Design review of a minibinder against a Bradyrhizobium transcriptional regulator

The target is a transcriptional regulator from Bradyrhizobium, possibly a single domain of it.

Target sequence: MRYEKQTFVEKARLAWGTPAPDWIQVLAEEADRVTATRAAKNIGYSAAVLSHVFANNYKGDLGAVEQKVRGALLGVKVMCPVYGEIGRDQCLDLQKNGPPFSSEASGRCYRSCRGIGGIPKCPNSRIPDGAR

Starting minibinder, 75 residues: GLNYEAEKLLIKIHNEEMEYYDEFIEKLKKLSEEEARELLRELYRRIKKKIGDEFFTESMIEDLVDDYIRDVYEN

In silico complex, binder last:
Amino acid sequence: MRYEKQTFVEKARLAWGTPAPDWIQVLAEEADRVTATRAAKNIGYSAAVLSHVFANNYKGDLGAVEQKVRGALLGVKVMCPVYGEIGRDQCLDLQKNGPPFSSEASGRCYRSCRGIGGIPKCPNSRIPDGAR
Amino acid sequence: GLNYEAEKLLIKIHNEEMEYYDEFIEKLKKLSEEEARELLRELYRRIKKKIGDEFFTESMIEDLVDDYIRDVYEN
């Protein structure tokens, strides 16, 4: 007989307070629904990352996790100068791409996300102003 | 060590290299549920000791073990 276990929502509320931030609660609800391993994989993180996030002690870029969750689970869209309306999670994935490019559009997106080649940096980019 | 290849895969997953996730799952599927639970516990305890992450508690390890088992054996 399996004993009842504390849910990820319950753990998050203990660590983040009541109420927990909306994106934390949505992520915890998804992890309870499908497993933390699957929820994490679907947003490009490990279940260990989700464990630290729910415990309110993640040492990485918490804002990046938030934006992946808002795109993937809350439907947040952005207007990409190259690809038009896309999910915020898709936007973040595109920002990870670099040369060699699979298409002309991917090269334009790379430059737009970074603000190089005389183009203003896309306001949706999380990439620091870097090497030019 | 025992499951050296499995440990390497789990370390990669722990470090956000999620392209190794499916390979790790396939290795777990070859085991019984109890064998998989014991392997997962052993591997995460080794990782915790190796990395020295005091915030990665035994309770978190058990949650991760349960979630992997649900993903492999209950889906």

All structures and binding outcomes described here are computed, and none has been measured.

The first variant, D71I in binder helix 4, is predicted to weaken binding. Neither it nor the starting design docks in a reliable position, so contacts cannot explain why a branched hydrocarbon fares worse than a short acid. The starting design remains the running best.

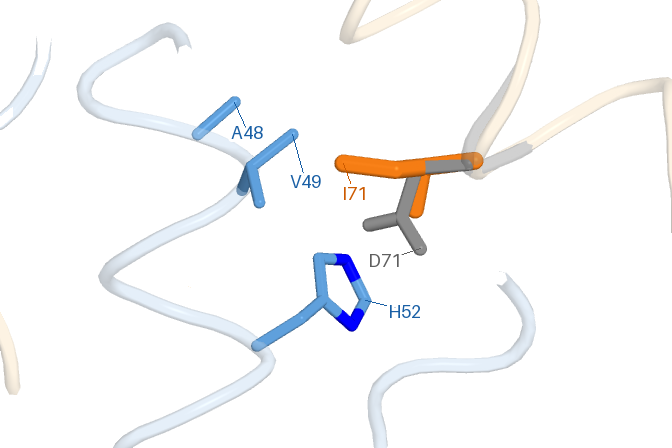
D71I near target Ala48, Val49 and His52, with the old binder laid onto the new pose, the old side chain gray, the new one orange and target residues blue. These views use one predicted model apiece and draw its polar contacts as dashes; the text follows the consensus of the predictions, so the two can differ.

D63Q, which replaces another helix 4 acid with a longer, neutral amide, is disfavored by the calculation. The binder's placement is again uncertain, leaving no structural explanation, and Asp63 stays.

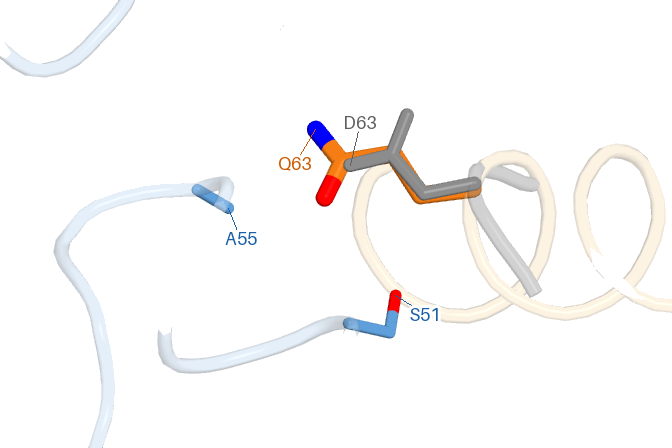
D63Q near target Ser51 and Ala55, with the old binder laid onto the new pose.

D71S is predicted to be beneficial and becomes the running best. The binder now settles into a defined position, where Ser71 rests against target Thr35, Thr37 and Arg38 and its backbone hydrogen bonds to Arg38. A small hydroxyl group may fit beside the two threonines more easily than either the short, charged aspartate or the nonpolar isoleucine.

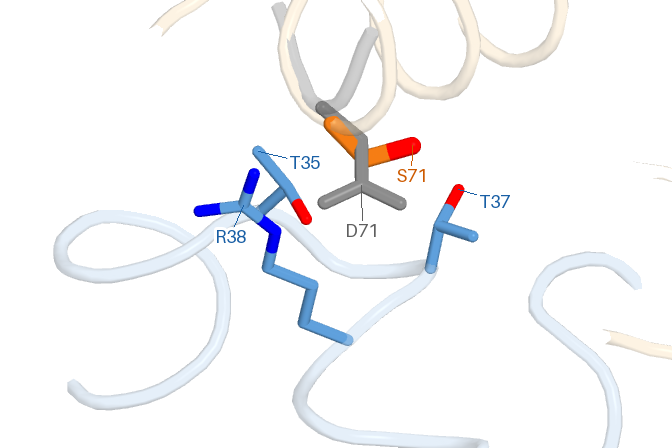
D71S with target Thr35, Thr37 and Arg38.

R70F, at the neighboring helix 4 position, is a predicted loss. Binder Arg70 lies against target Thr35, whereas the phenylalanine variant has no dependable docking position. A rigid, nonpolar ring is plausibly a poor match for this polar surface, and the arginine is kept.

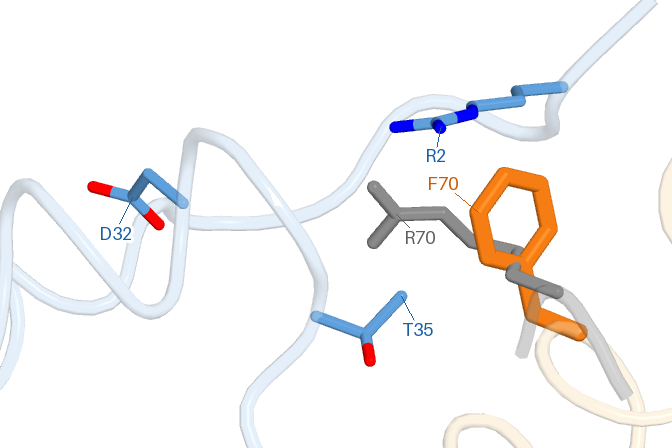
R70F with target Arg2, Asp32 and Thr35.

The variant I13L/H14N/F55L/S59E is expected to be a much stronger binder, and all four mutations are carried forward. In helix 1, positions 13 and 14 only graze the target before and after, both at Ser46 and the latter also at Ala48. In a binder loop, Phe55 touches target His52, while its leucine replacement meets target Asn57 and binder Phe56 takes up the His52 contact. In helix 4, Ser59 has no steady partner, but Glu59 forms a salt bridge with target Lys11.

Elsewhere, binder Tyr21 gains a hydrogen bond to target Thr37 and contact with Arg38. Binder Met18 loses contact with target Tyr45 and Ser46, and binder Asp67 loses a hydrogen bond to the target Thr37 backbone. The new charge pair and rearranged packing are plausible sources of the gain, but no single mutation can be credited.

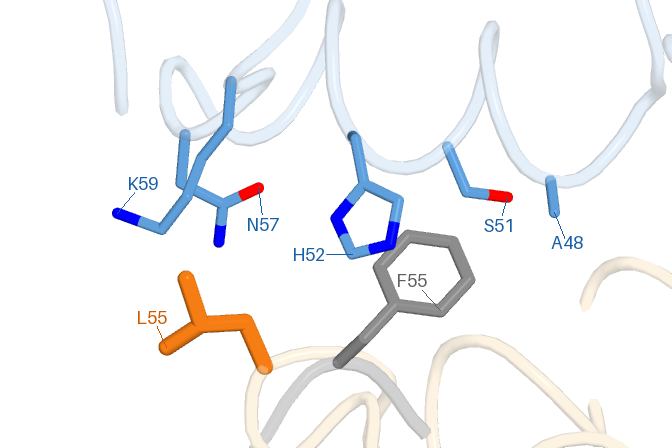
F55L with target Ala48, Ser51, His52, Asn57 and Lys59.

D53N/L55F/Y68W/R70Y is predicted to be strongly deleterious and is set aside. In the running best, loop residue Asp53 hydrogen bonds to target His52, and Leu55 meets target Asn57. In helix 4, Tyr68 leans on target Thr37, while Arg70 touches target Thr35 and hydrogen bonds to the backbone of Asp32. With two charges removed and bulky rings introduced, the variant cannot be placed reliably, and the individual effects cannot be separated.

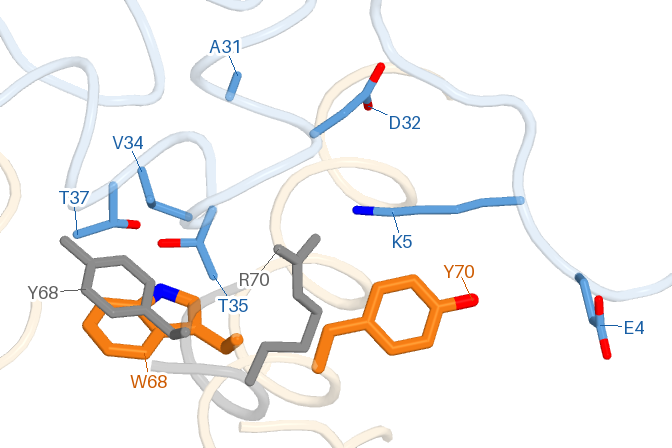
R70Y and Y68W with target residues including Lys5, Asp32, Thr35 and Thr37.

L64M, in helix 4, brings a large predicted loss. Leucine contacts target Ala47, and methionine reaches both Ala47 and Ala48, so the contacts do not explain the result. The branched leucine may simply fit better than a longer, more flexible chain, and it stays.

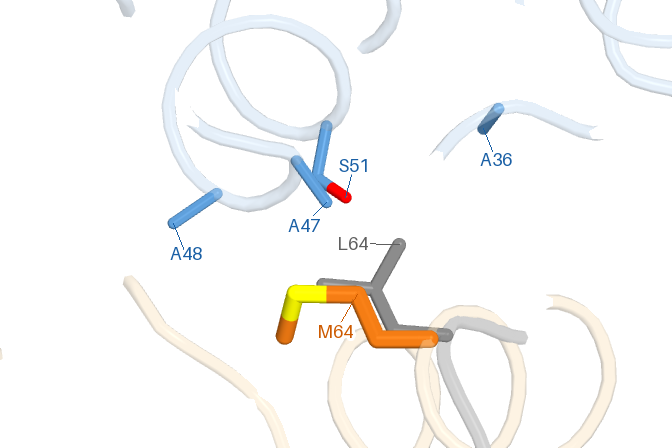
L64M with target Ala36, Ala47, Ala48 and Ser51.

R70L is predicted to weaken binding greatly. Leucine preserves the contact with target Thr35 and removes a positive charge close to target Lys5, but its side chain cannot hydrogen bond to the target Asp32 backbone. This suggests that arginine's polar reach is worth more than relief from the nearby like charge.

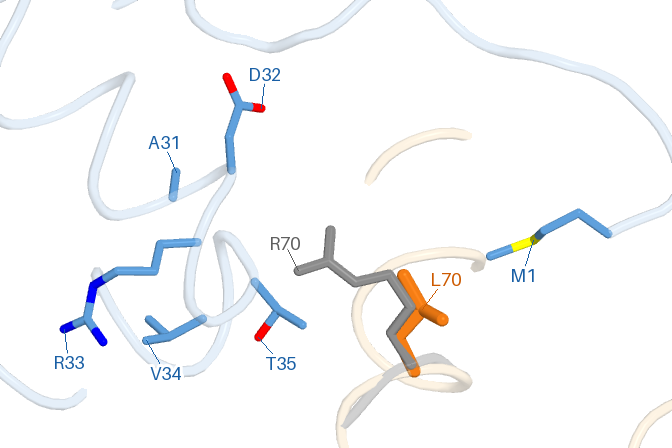
R70L with target residues including Asp32, Arg33, Val34 and Thr35.

E16W, in the loop after binder helix 1, is strongly disfavored by the calculation. Glu16 rests on target Tyr45, while the much larger tryptophan finds no lasting partner. Binder Asn14 picks up target Tyr45 and a hydrogen bond to the Ser46 backbone, and binder Leu64 reaches target Ser51. These additions apparently fail to offset the losses, which include the hold of binder Tyr21 on target Thr37 and Arg38.

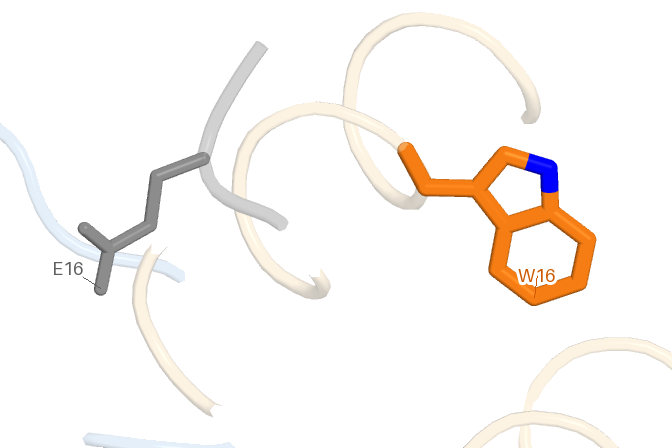
E16W with the old binder laid onto the new pose and no target residue close enough to draw.

With D67S in helix 4, the design is expected to be a far weaker binder. Asp67 forms a salt bridge with target Lys5, hydrogen bonds to the Ala36 backbone and sits against Phe8, Thr35 and Ala36. Serine has neither the charge nor the reach, and the variant's placement becomes uncertain, which suggests that this aspartate is an anchor.

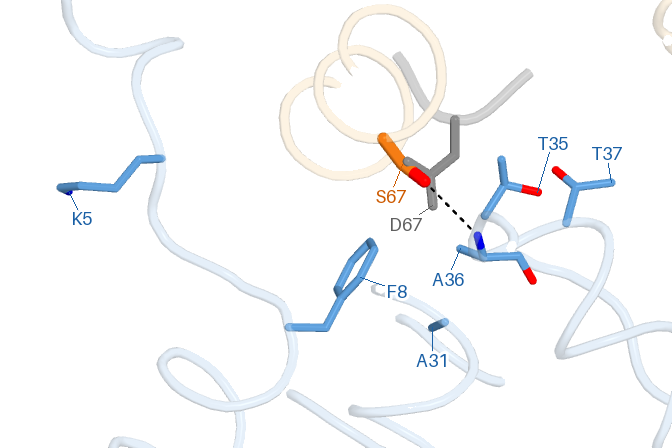
D67S with target residues including Lys5, Phe8, Thr35 and Ala36.

M18K, in helix 2, is predicted to be highly deleterious. Methionine lies against target Lys41 and Gly44, but lysine keeps no stable contact, perhaps because Lys41 repels it. The binder shifts, gaining hydrogen bonds from Asp67 to target Thr37 and contact between Ser71 and target Thr35. Meanwhile, binder Tyr21 loses its hydrogen bond to target Thr37 and its contact with Arg38, and binder Asp63 leaves target Phe8.

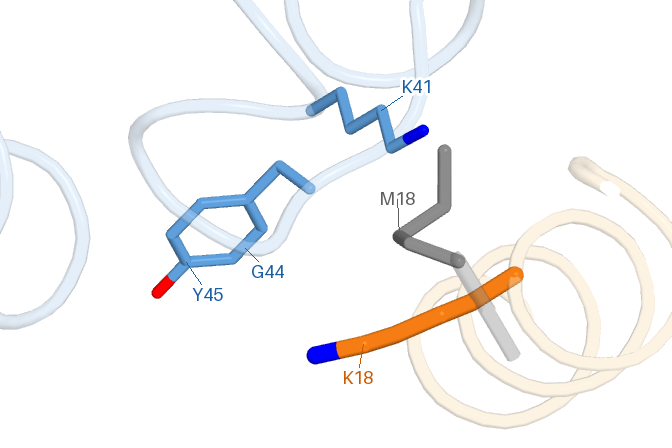
M18K with target Lys41, Gly44 and Tyr45.

A large predicted loss follows from R70Q. Glutamine still touches target Thr35 but lacks the hydrogen bond to the Asp32 backbone, so polarity alone seems unable to replace arginine's length and charge. Binder Met18, Asp67 and Ser71 gain contacts, but binder Glu59 loses its salt bridge, and Tyr21 again gives up its bond to target Thr37 and its contact with Arg38.

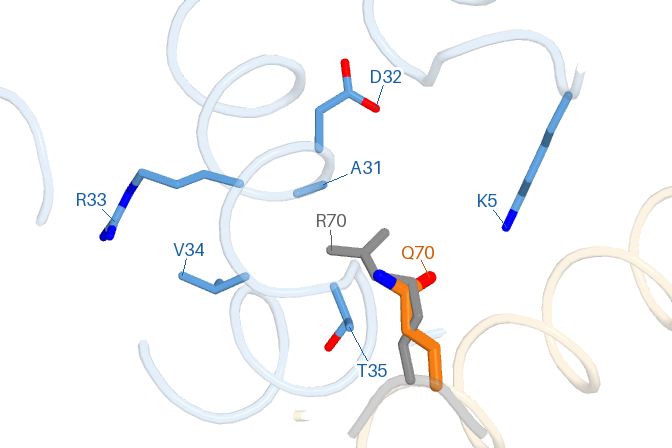
R70Q with target residues including Lys5, Asp32 and Thr35.

The loop mutation F56H is predicted to weaken binding substantially. Phenylalanine spans target Ala48 and His52, whereas the smaller, more polar histidine keeps only Ala48. Binder Leu55 moves onto His52 and binder Asp67 bonds to the target Thr37 backbone, but the Glu59 salt bridge and the same Tyr21 interactions disappear. The phenyl ring may therefore help set the position of the whole binder.

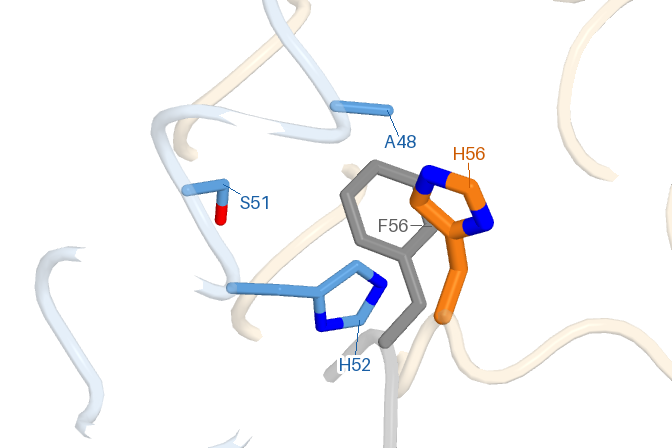
F56H with target Ala48, Ser51 and His52.

S71E is predicted to strengthen binding and joins the running best. At this stage Ser71 hydrogen bonds to target Thr35 and Thr37 and, through its backbone, to Arg38. Glutamate keeps a hydrogen bond to Thr35, lies along Thr35 and Arg38, and adds a salt bridge to Arg38, although binder Asp67 loses contact with target Phe8. Its extra methylene may let the charge reach Arg38 in a way the original aspartate cannot, though the two acids are assessed in different backgrounds.

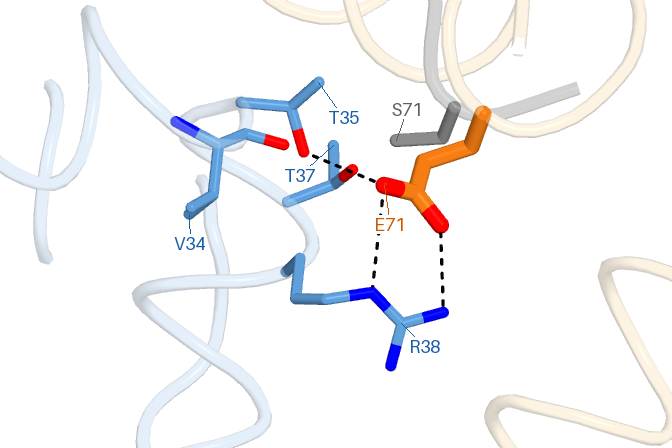
S71E with target Val34, Thr35, Thr37 and Arg38.

E71K is heavily disfavored by the calculation. The mutation replaces the salt-bridge partner of target Arg38 with a like charge, and the binder no longer docks reliably. Repulsion is a reasonable inference, and Glu71 is retained.

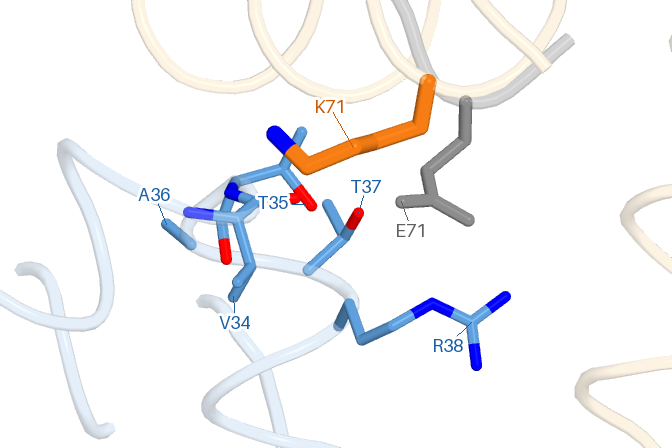
E71K near target Thr35, Thr37 and Arg38, with the variant laid onto the earlier design's pose.

E16D/K27F/L55N/D66E is expected to be a weaker binder than the running best. Binder Asp16 keeps target Tyr45 and adds a hydrogen bond to the Ser46 backbone. Position 27 in helix 2 has no steady target contact either way, and binder Asn55 still meets target Asn57. In helix 4, the salt bridge from Asp66 to target Lys5 fades to a glancing contact with Glu66. Binder Leu64 gains target Ala48, but Tyr21 loses its bond to target Thr37 and Glu71 its packing against target Thr35. The lost salt bridge may contribute, although no variant isolates it.

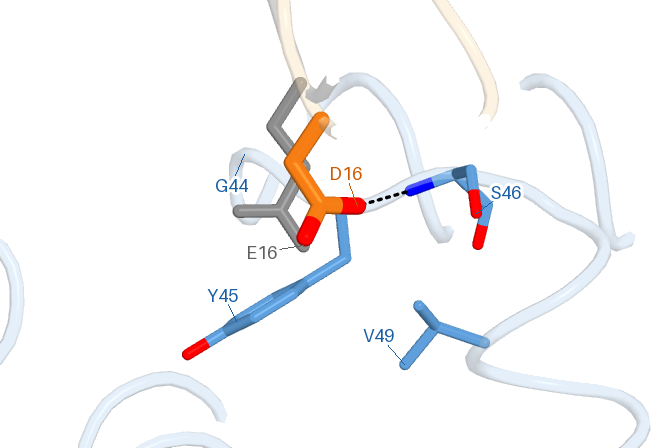
E16D with target Gly44, Tyr45, Ser46 and Val49.

The best design overall is the one produced by S71E, which differs from the start by I13L/H14N/F55L/S59E/D71E. It has a confidently modelled interface and is expected to be a much stronger binder than the starting design.

Final sequence: GLNYEAEKLLIKLNNEEMEYYDEFIEKLKKLSEEEARELLRELYRRIKKKIGDELFTEEMIEDLVDDYIREVYEN

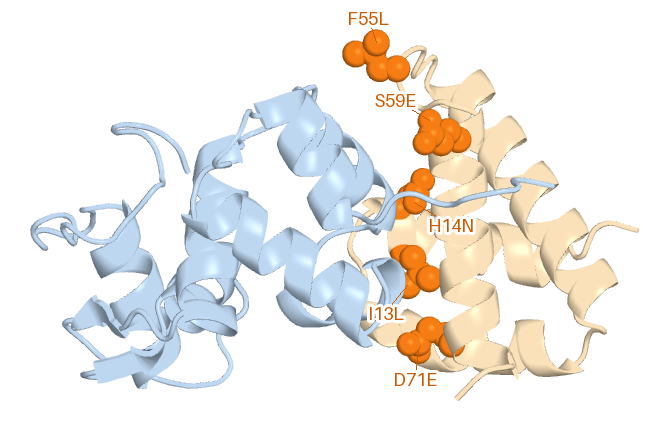
The whole final complex, with the target pale blue, the binder pale orange and side chains that differ from the start as orange spheres.

The predictions favor a binder whose helix 4 presents acids to the target's basic residues: Glu59 and Asp63 to Lys11, Asp66 to Lys5, and Glu71 to Arg38. On the same helix, they favor Asp67 bonded to the target Ala36 backbone, a branched Leu64 against target Ala47, and a long, charged Arg70 beside target Thr35. Arginine outperforms every replacement tried there, although its hydrogen bond to target Asp32 is not among the final design's steady contacts.

Beyond that helix, the favored binder keeps an aromatic Phe56 across target Ala48 and His52, an uncharged Met18 by target Lys41, and Glu16 on target Tyr45. Binder Tyr21 is never mutated, but its hydrogen bond to target Thr37 disappears in several disfavored variants and appears worth preserving. The calculations argue against lysine facing target Arg38 or Lys41, nonpolar replacements at binder positions 70 and 71, tryptophan at 16, and trimming Asp67 to serine. Even a conservative mutation that adds a contact, as at Leu64, can be a predicted loss.